The target is the bacterial anaerobic benzoate catabolism transcriptional regulator, or one domain of it: MESNILKTFGKNVRELRLSKGWSQEELARRCDLHRTYIGSIERHERNVSLINVELIAKALDVKICNLVED

The starting design is an 84-residue minibinder: QLLSNASIAALRAVRRNFRGMSRADARRFFEDLRARLQAQGVSSRSEILADRTIGNIISLLAQDNPEKDETILDFIDDLIDLAQ

Predicted structure:
């Protein structure tokens, strides 16, 4: 089951990560999460927990709203 | 579309065969791909991200460090996703 918010989140995470020149492994390291978790989130294959949304937002230096809005 | 269907297919083939390619062949492929993208014009957000990602791949290939191969493959996957 795919969700529009998970698609938006995954797209925003990927674009912001790439704007910083980071690999998925680099973002994972900064979040203290596994690379495969980051990959699944970016492909909207996993329902991200709220705590992990916060960790990713902090690593990318943006507000959560910037990740969940179009 | 960011890249032609032919370029996307070539990129997927490089992804599958990356470890069997020489570094010189891989570098030549990405340098040529970057030149074609730049000749189209790099102005949209997707084009800017793609150009930067190709640049990262080329830079990592120049380091000639096998420990970077997984990172290079991750960037290739990103490039394929951007192109679709």
């Amino acid at each position: 089951m795919e969700s529009n918010i998970l698609k938006t989140f995954g797209k925003n995470v990927r674009e912001l990560r790439l704007s910083k020149g980071w690999s998925q492994e680099e973002l994972a390291r900064r979040c203290d999460l596994h690379r495969t978790y980051i990959g699944s989130i970016e492909r909207h294959e996993r329902n991200v927990s709220l705590i992990n949304v916060e960790l990713i937002a902090k690593a990318l230096d943006v507000k959560i709203c910037n990740l969940v809005e179009d | 579309q960011l890249l032609s269907n032919a370029s996307i297919a070539a990129l997927r083939a490089v992804r599958r065969n990356f470890r069997g390619m020489s570094r010189a062949d891989a570098r030549r492929f990405f340098e040529d791909l970057r030149a074609r993208l730049q000749a189209q014009g790099v102005s949209s957000r997707s084009e800017i991200l793609a150009d930067r990602t190709i640049g990262n791949i080329i830079s990592l290939l120049a380091q000639d460090n096998p420990e970077k191969d997984e990172t290079i493959l991750d960037f290739i996957d990103d490039l394929i996703d951007l192109a679709q």

The site is largely helical, with target L18 and a loop running from G21 to S23 set among charged side chains. From binder helix 3, R45 forms a salt bridge with target E15, L49 rests against target E15, L18 and S19, and R52 hydrogen-bonds to the backbone of target S19. From helix 4, F75 covers target L18, W22 and S23, while D78 and L82 also meet L18. Three binder aspartates pair with target arginines: D74 with R35, D78 with R14 and R17, and D81 with R14.

All structures and binding outcomes described here are computed, not measured. Each mutant is made from and compared with the best binder so far, called the template.

For A10->E/D74->H, predicted binding is tighter. Binder position 10, in helix 1, has no steady target contact before or after. H74 gives up the salt bridge to target R35 but lies against that residue and hydrogen-bonds to target E25, as binder T71 now does too. Removing a negative charge near E25 plausibly helps, although neither mutation is tested alone. This mutant becomes the template.

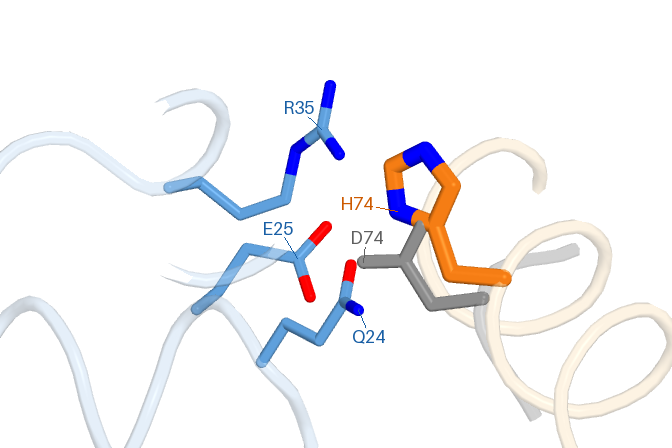
D74->H beside target Q24, E25 and R35, with the old side chain in gray, the new one in orange and target residues in blue. Dashes in these pictures mark polar contacts in a single prediction; the description keeps to bonds found in a majority of the models.

As far as modelled binding goes, T53->L/F75->H is highly detrimental. In the template, T53 only grazes target L18, whereas F75 sits against target L18, W22 and S23. The mutant cannot be placed reliably. A smaller, more polar ring at 75 is the likelier cause, but the two effects are not separated.

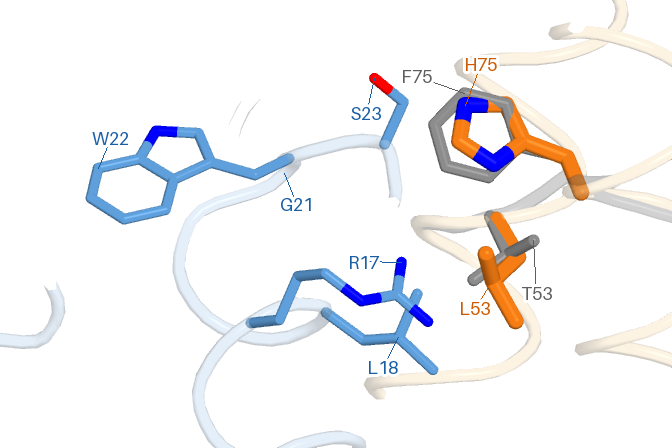
T53->L/F75->H overlaid on the template's pose, with target R17, L18, G21, W22 and S23.

The F75->Y mutant's predicted engagement with the target fades sharply. Tyrosine keeps the contacts with target L18, W22 and S23 and even adds a hydrogen bond to the S23 backbone, so the contacts do not explain the loss. Burying the hydroxyl may cost more than its bond returns.

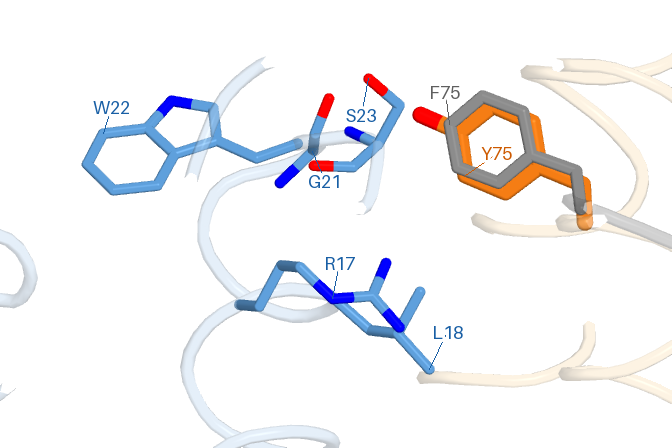
F75->Y among target R17, L18, G21, W22 and S23.

In the presence of R45->V/N56->G, computed binding appears greatly diminished, and no dependable complex emerges. Valine cannot replace the salt bridge from binder R45 to target E15. Binder N56 merely brushes target G21, but a flexible glycine there could destabilize helix 3, so either mutation may contribute.

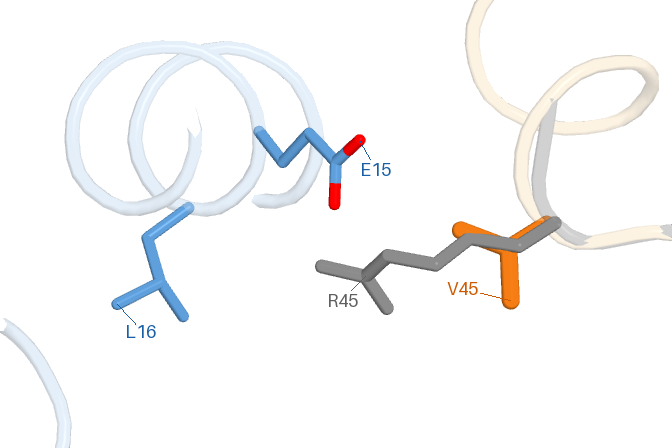
R45->V superimposed on the template's pose, near target E15 and L16.

The result for D78->E is that predicted binding deteriorates severely. Binder D78 bridges target R14 and R17 and touches L18, with the like-charged target E42 close by. Glutamate keeps the charge, yet the mutant's placement is uncertain. Its extra methylene may push the carboxylate out of register with the arginines or toward E42.

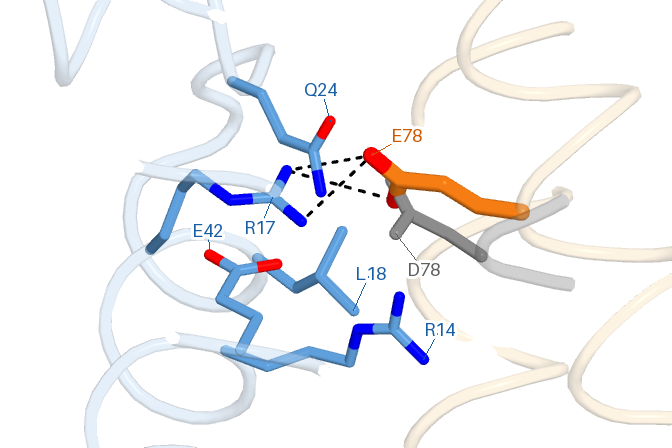
D78->E with target R14, R17, L18, Q24 and E42.

With N56->L, the binder is expected to hold the target about as well as the template does. Leucine turns a glancing contact with target G21 into closer packing, but a loop glycine offers little surface to bury, which may be why nothing is gained. The template keeps N56.

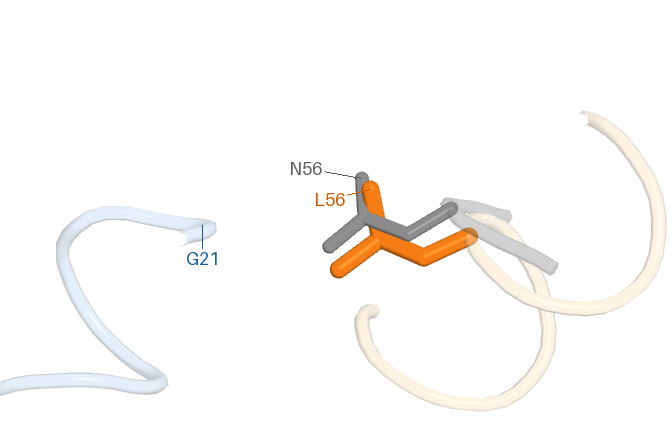
N56->L next to target G21.

In terms of predicted binding, R45->D is very harmful. A positive side chain paired with target E15 becomes a short negative one, and no reliable binding mode remains. Attraction has probably become repulsion. This single mutation shows that position 45 is sensitive even with binder N56 intact.

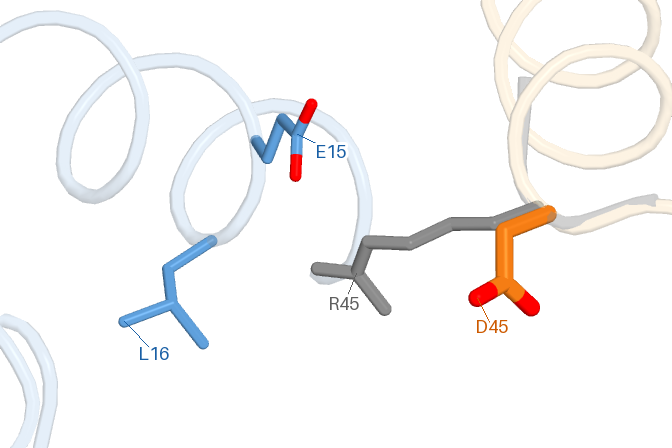
R45->D laid onto the template's pose, with target E15 and L16.

The L82->I mutant's hold on the target likely weakens, according to the prediction. Both side chains lie against target L18, so the contacts leave the difference unexplained. Isoleucine branches closer to the backbone and may fit the end of helix 4 less comfortably.

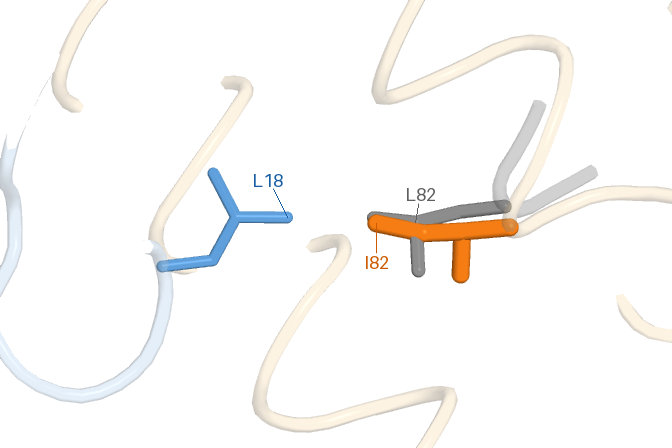
L82->I beside target L18.

With F75->Y/D78->S present, modelled binding appears much reduced, and the binder has no well-defined position. Serine lacks the charge with which D78 holds target R14 and R17. Because tyrosine at 75 is already damaging alone, the cost of the serine cannot be read from this pair, though it evidently provides no rescue.

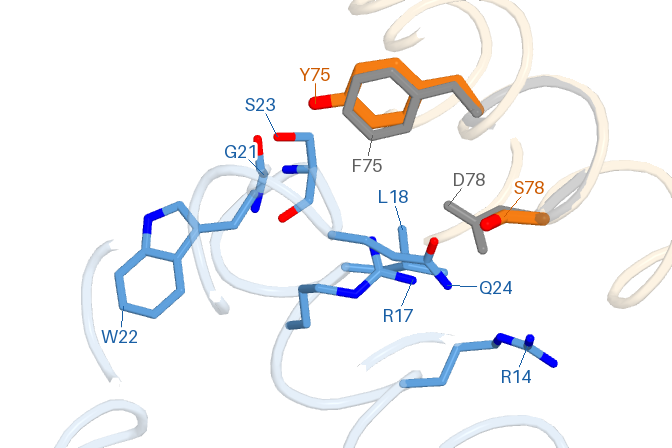
F75->Y/D78->S overlaid on the template's pose, with target residues including R14, R17, L18, W22 and S23.

The outcome for D78->P/D81->G is a steep decline in computed binding. Both binder carboxylates that pair with target R14 disappear, along with the bridge to target R17, and no trustworthy complex is found. Proline and glycine also tend to disrupt helices, so lost charge pairing and a distorted helix 4 are both plausible causes.

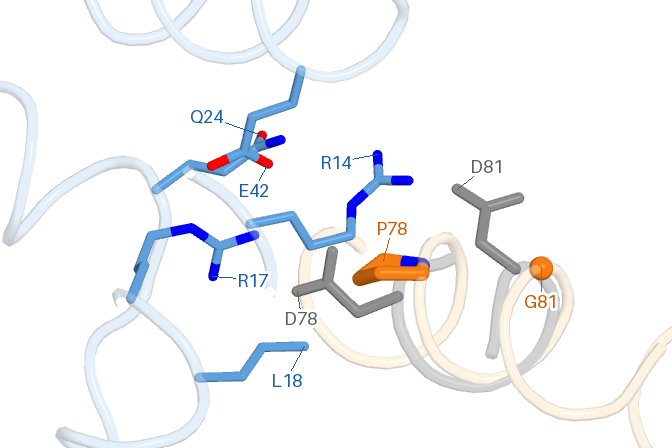
D78->P/D81->G placed on the template's pose, with target R14, R17, L18, Q24 and E42.

Carrying D78->K, the binder is predicted to bind far more loosely. Lysine might in principle pair with target E42, but it also brings positive charge to the spot where aspartate bridges target R14 and R17. The mutant finds no convincing orientation, suggesting that the arginines dictate what suits this position.

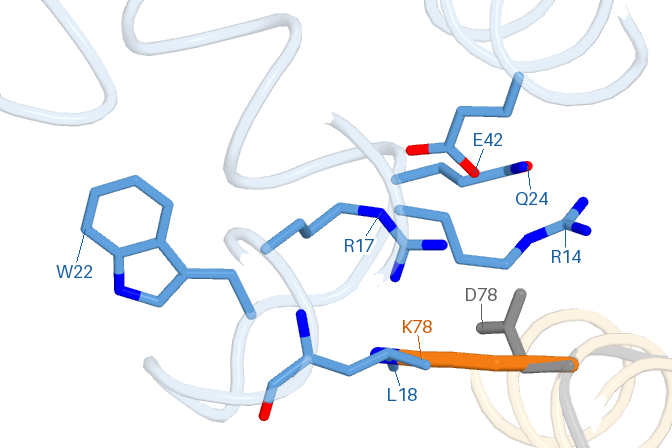
D78->K superimposed on the template's pose, with target R14, R17, L18, W22, Q24 and E42.

For modelled affinity, L49->M/R52->V is detrimental. Where leucine spans target E15, L18 and S19, methionine retains only E15. Valine loses the hydrogen bond to the S19 backbone and just skims L18 and S19. Farther away, binder T71 loses its bond to target E25 and binder L82 leaves target L18. These helix 4 losses suggest that the helix 3 mutations, singly or together, shift how the whole binder sits.

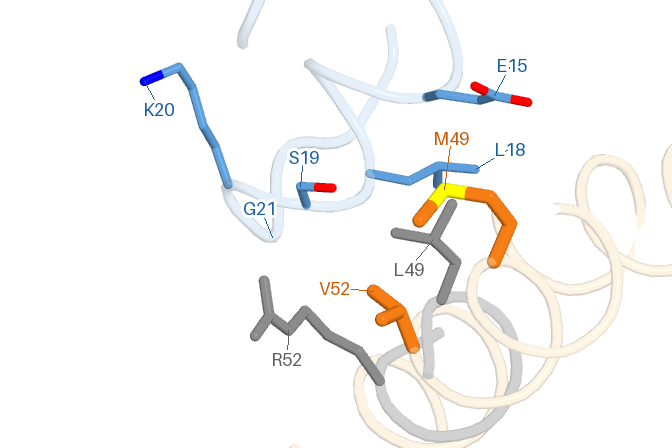
L49->M/R52->V with target E15, L18, S19, K20 and G21.

The L49->E/R52->Y mutant's engagement is expected to fall off drastically, and its bound geometry is unresolved. Glutamate puts a negative charge where leucine lay against the hydrophobic L18 and acidic E15 of the target, probably a poor match for both. Tyrosine may also fail to reproduce the arginine's bond to target S19.

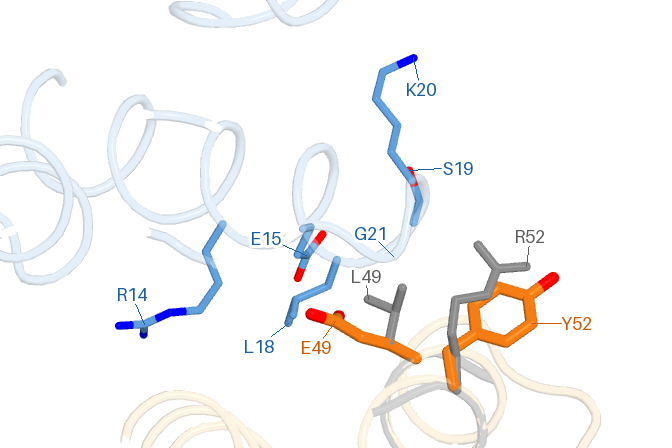
L49->E/R52->Y laid onto the template's pose, with target R14, E15, L18, S19, K20 and G21.

With F75->L in place, predicted binding appears far weaker, with no reliable arrangement of the two chains. Leucine is hydrophobic but lacks the broad, flat ring that covers target L18, W22 and S23. Together with the tyrosine result, this suggests that the patch selects for shape as well as nonpolar character.

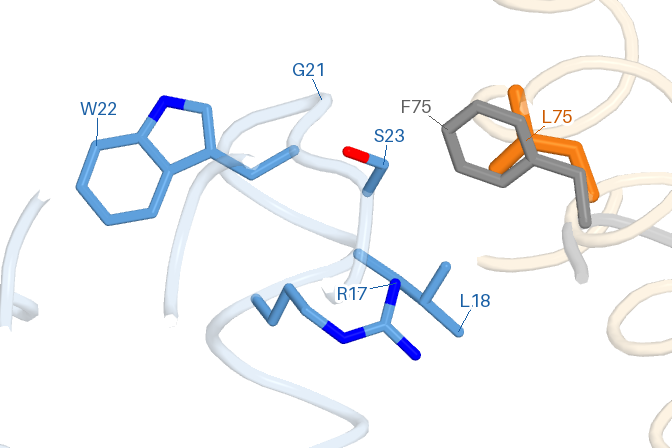
F75->L among target R17, L18, G21, W22 and S23.

The finding for T71->Y is that computed binding worsens. Tyrosine leans against target E25 but loses the hydrogen bond that threonine makes to it. Both residues carry a hydroxyl, but tyrosine's is much farther from the backbone and probably overshoots the carboxylate.

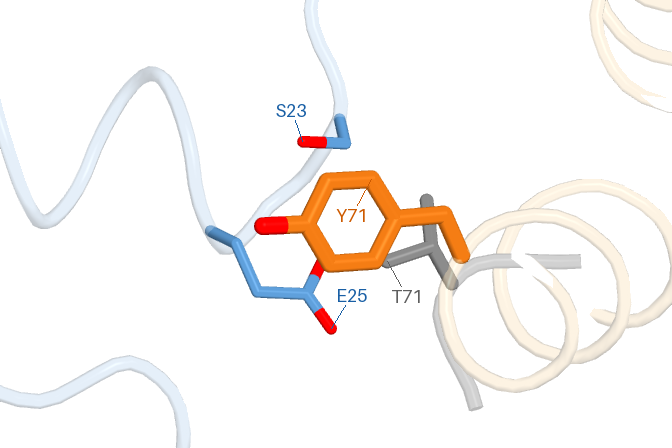
T71->Y near target S23 and E25.

With R45->N/F75->K, the binder is modelled to grip the target much more loosely and cannot be positioned with confidence. Asparagine removes the charge facing target E15, while lysine puts a charge in place of the ring on target L18, W22 and S23. Each position is sensitive alone, so both may contribute.

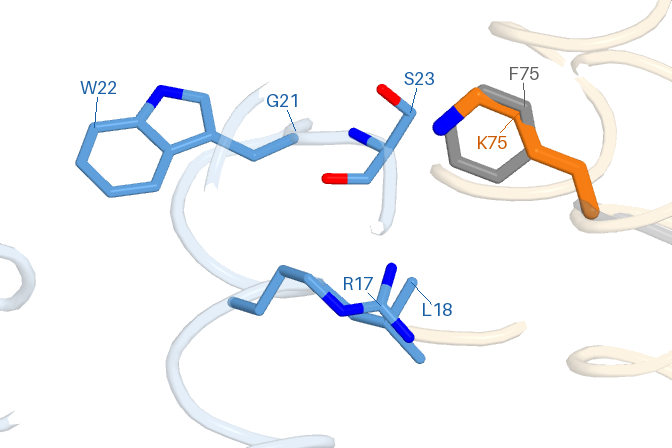
F75->K overlaid on the template's pose, with target R17, L18, G21, W22 and S23.

As far as predicted binding goes, D81->W is strongly beneficial. Aspartate reaches only target R14, through packing and a salt bridge. Tryptophan forfeits the bridge but spreads across target K11, R14, E15 and L18. Long charged side chains have nonpolar stems, and the indole probably buries these along with L18, outweighing the lost ion pair. This mutant becomes the template, retaining E10 and H74.

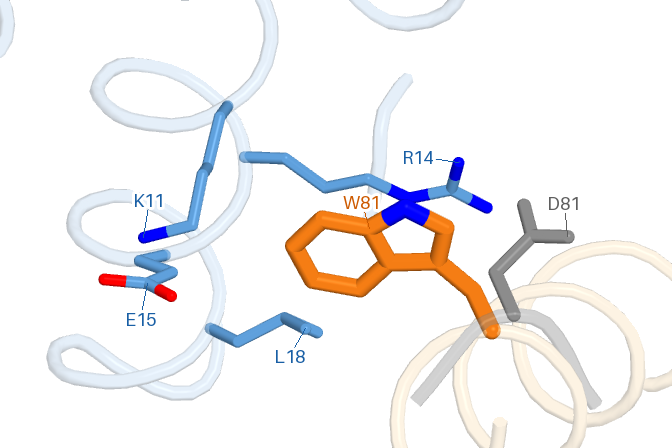
D81->W with target K11, R14, E15 and L18.

The F75->S/D78->S mutant's computed engagement drops steeply, and no credible docking remains. Two small polar residues replace the ring on target L18, W22 and S23 and the carboxylate that pairs with target R14 and R17. Their separate costs are unknown, but binder W81 evidently cannot compensate for both.

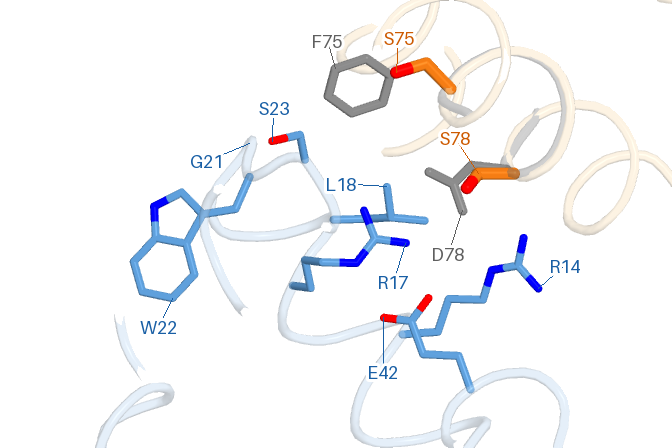
F75->S/D78->S placed on the template's pose, with target residues including R14, R17, L18, W22 and S23.

In the presence of H74->Q/W81->Q, modelled binding appears greatly diminished. Binder Q81 touches only target R14, giving up K11, E15 and L18. Binder Q74 makes just faint contact with target S23, Q24, E25 and R35, and the hydrogen bonds to E25 from binder positions 74 and 71 both vanish. Reduced packing and lost polar bonds probably share the blame.

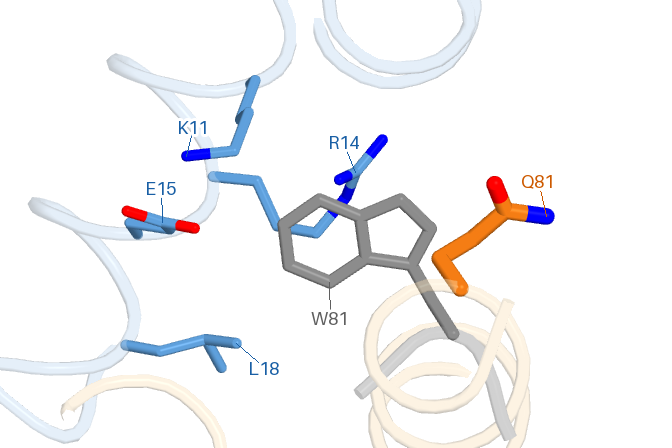
W81->Q with target K11, R14, E15 and L18.

The best design overall is A10->E/D74->H/D81->W, which has a confidently modelled interface and is predicted to bind far better than the start: QLLSNASIAELRAVRRNFRGMSRADARRFFEDLRARLQAQGVSSRSEILADRTIGNIISLLAQDNPEKDETILHFIDDLIWLAQ

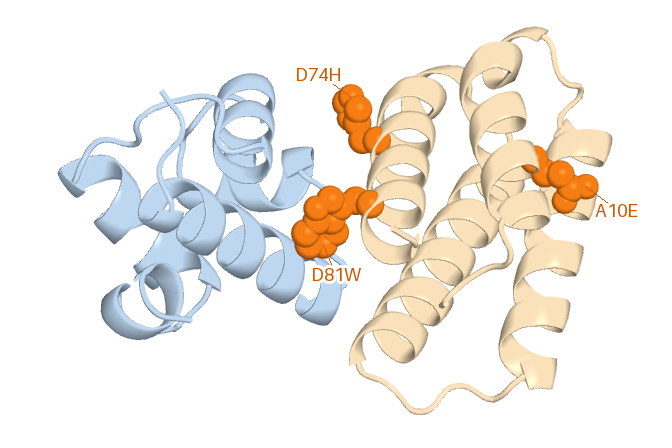
The final complex, with the target in pale blue, the binder in pale orange and the side chains changed by A10->E/D74->H/D81->W as orange spheres.

The predictions favor a binder that surrounds target L18 with well-fitted nonpolar side chains. Binder position 75 calls for phenylalanine, since even tyrosine and leucine fare badly. Tryptophan at 81, lying along the target helix from K11 to L18, gives the one gain traceable to a single mutation. Leucine is preferred over isoleucine at 82, and leucine also seems suited to 49, although that position is only changed together with 52.

Around this core, the predictions favor polar groups of matching charge and reach: aspartate at binder 78 for target R14 and R17, arginine at 45 for target E15, and threonine at 71 for target E25. Paired mutations give more tentative support to histidine at 74, facing target E25 and R35, and arginine at 52, facing the target S19 backbone. Extra packing from binder 56 brings no evident benefit. The changes to avoid are charge reversals at 45 or 78, a longer acid at 78, a bulky ring at 71, replacement of F75 and, probably, an acid at 49 or proline and glycine within the contacting helices.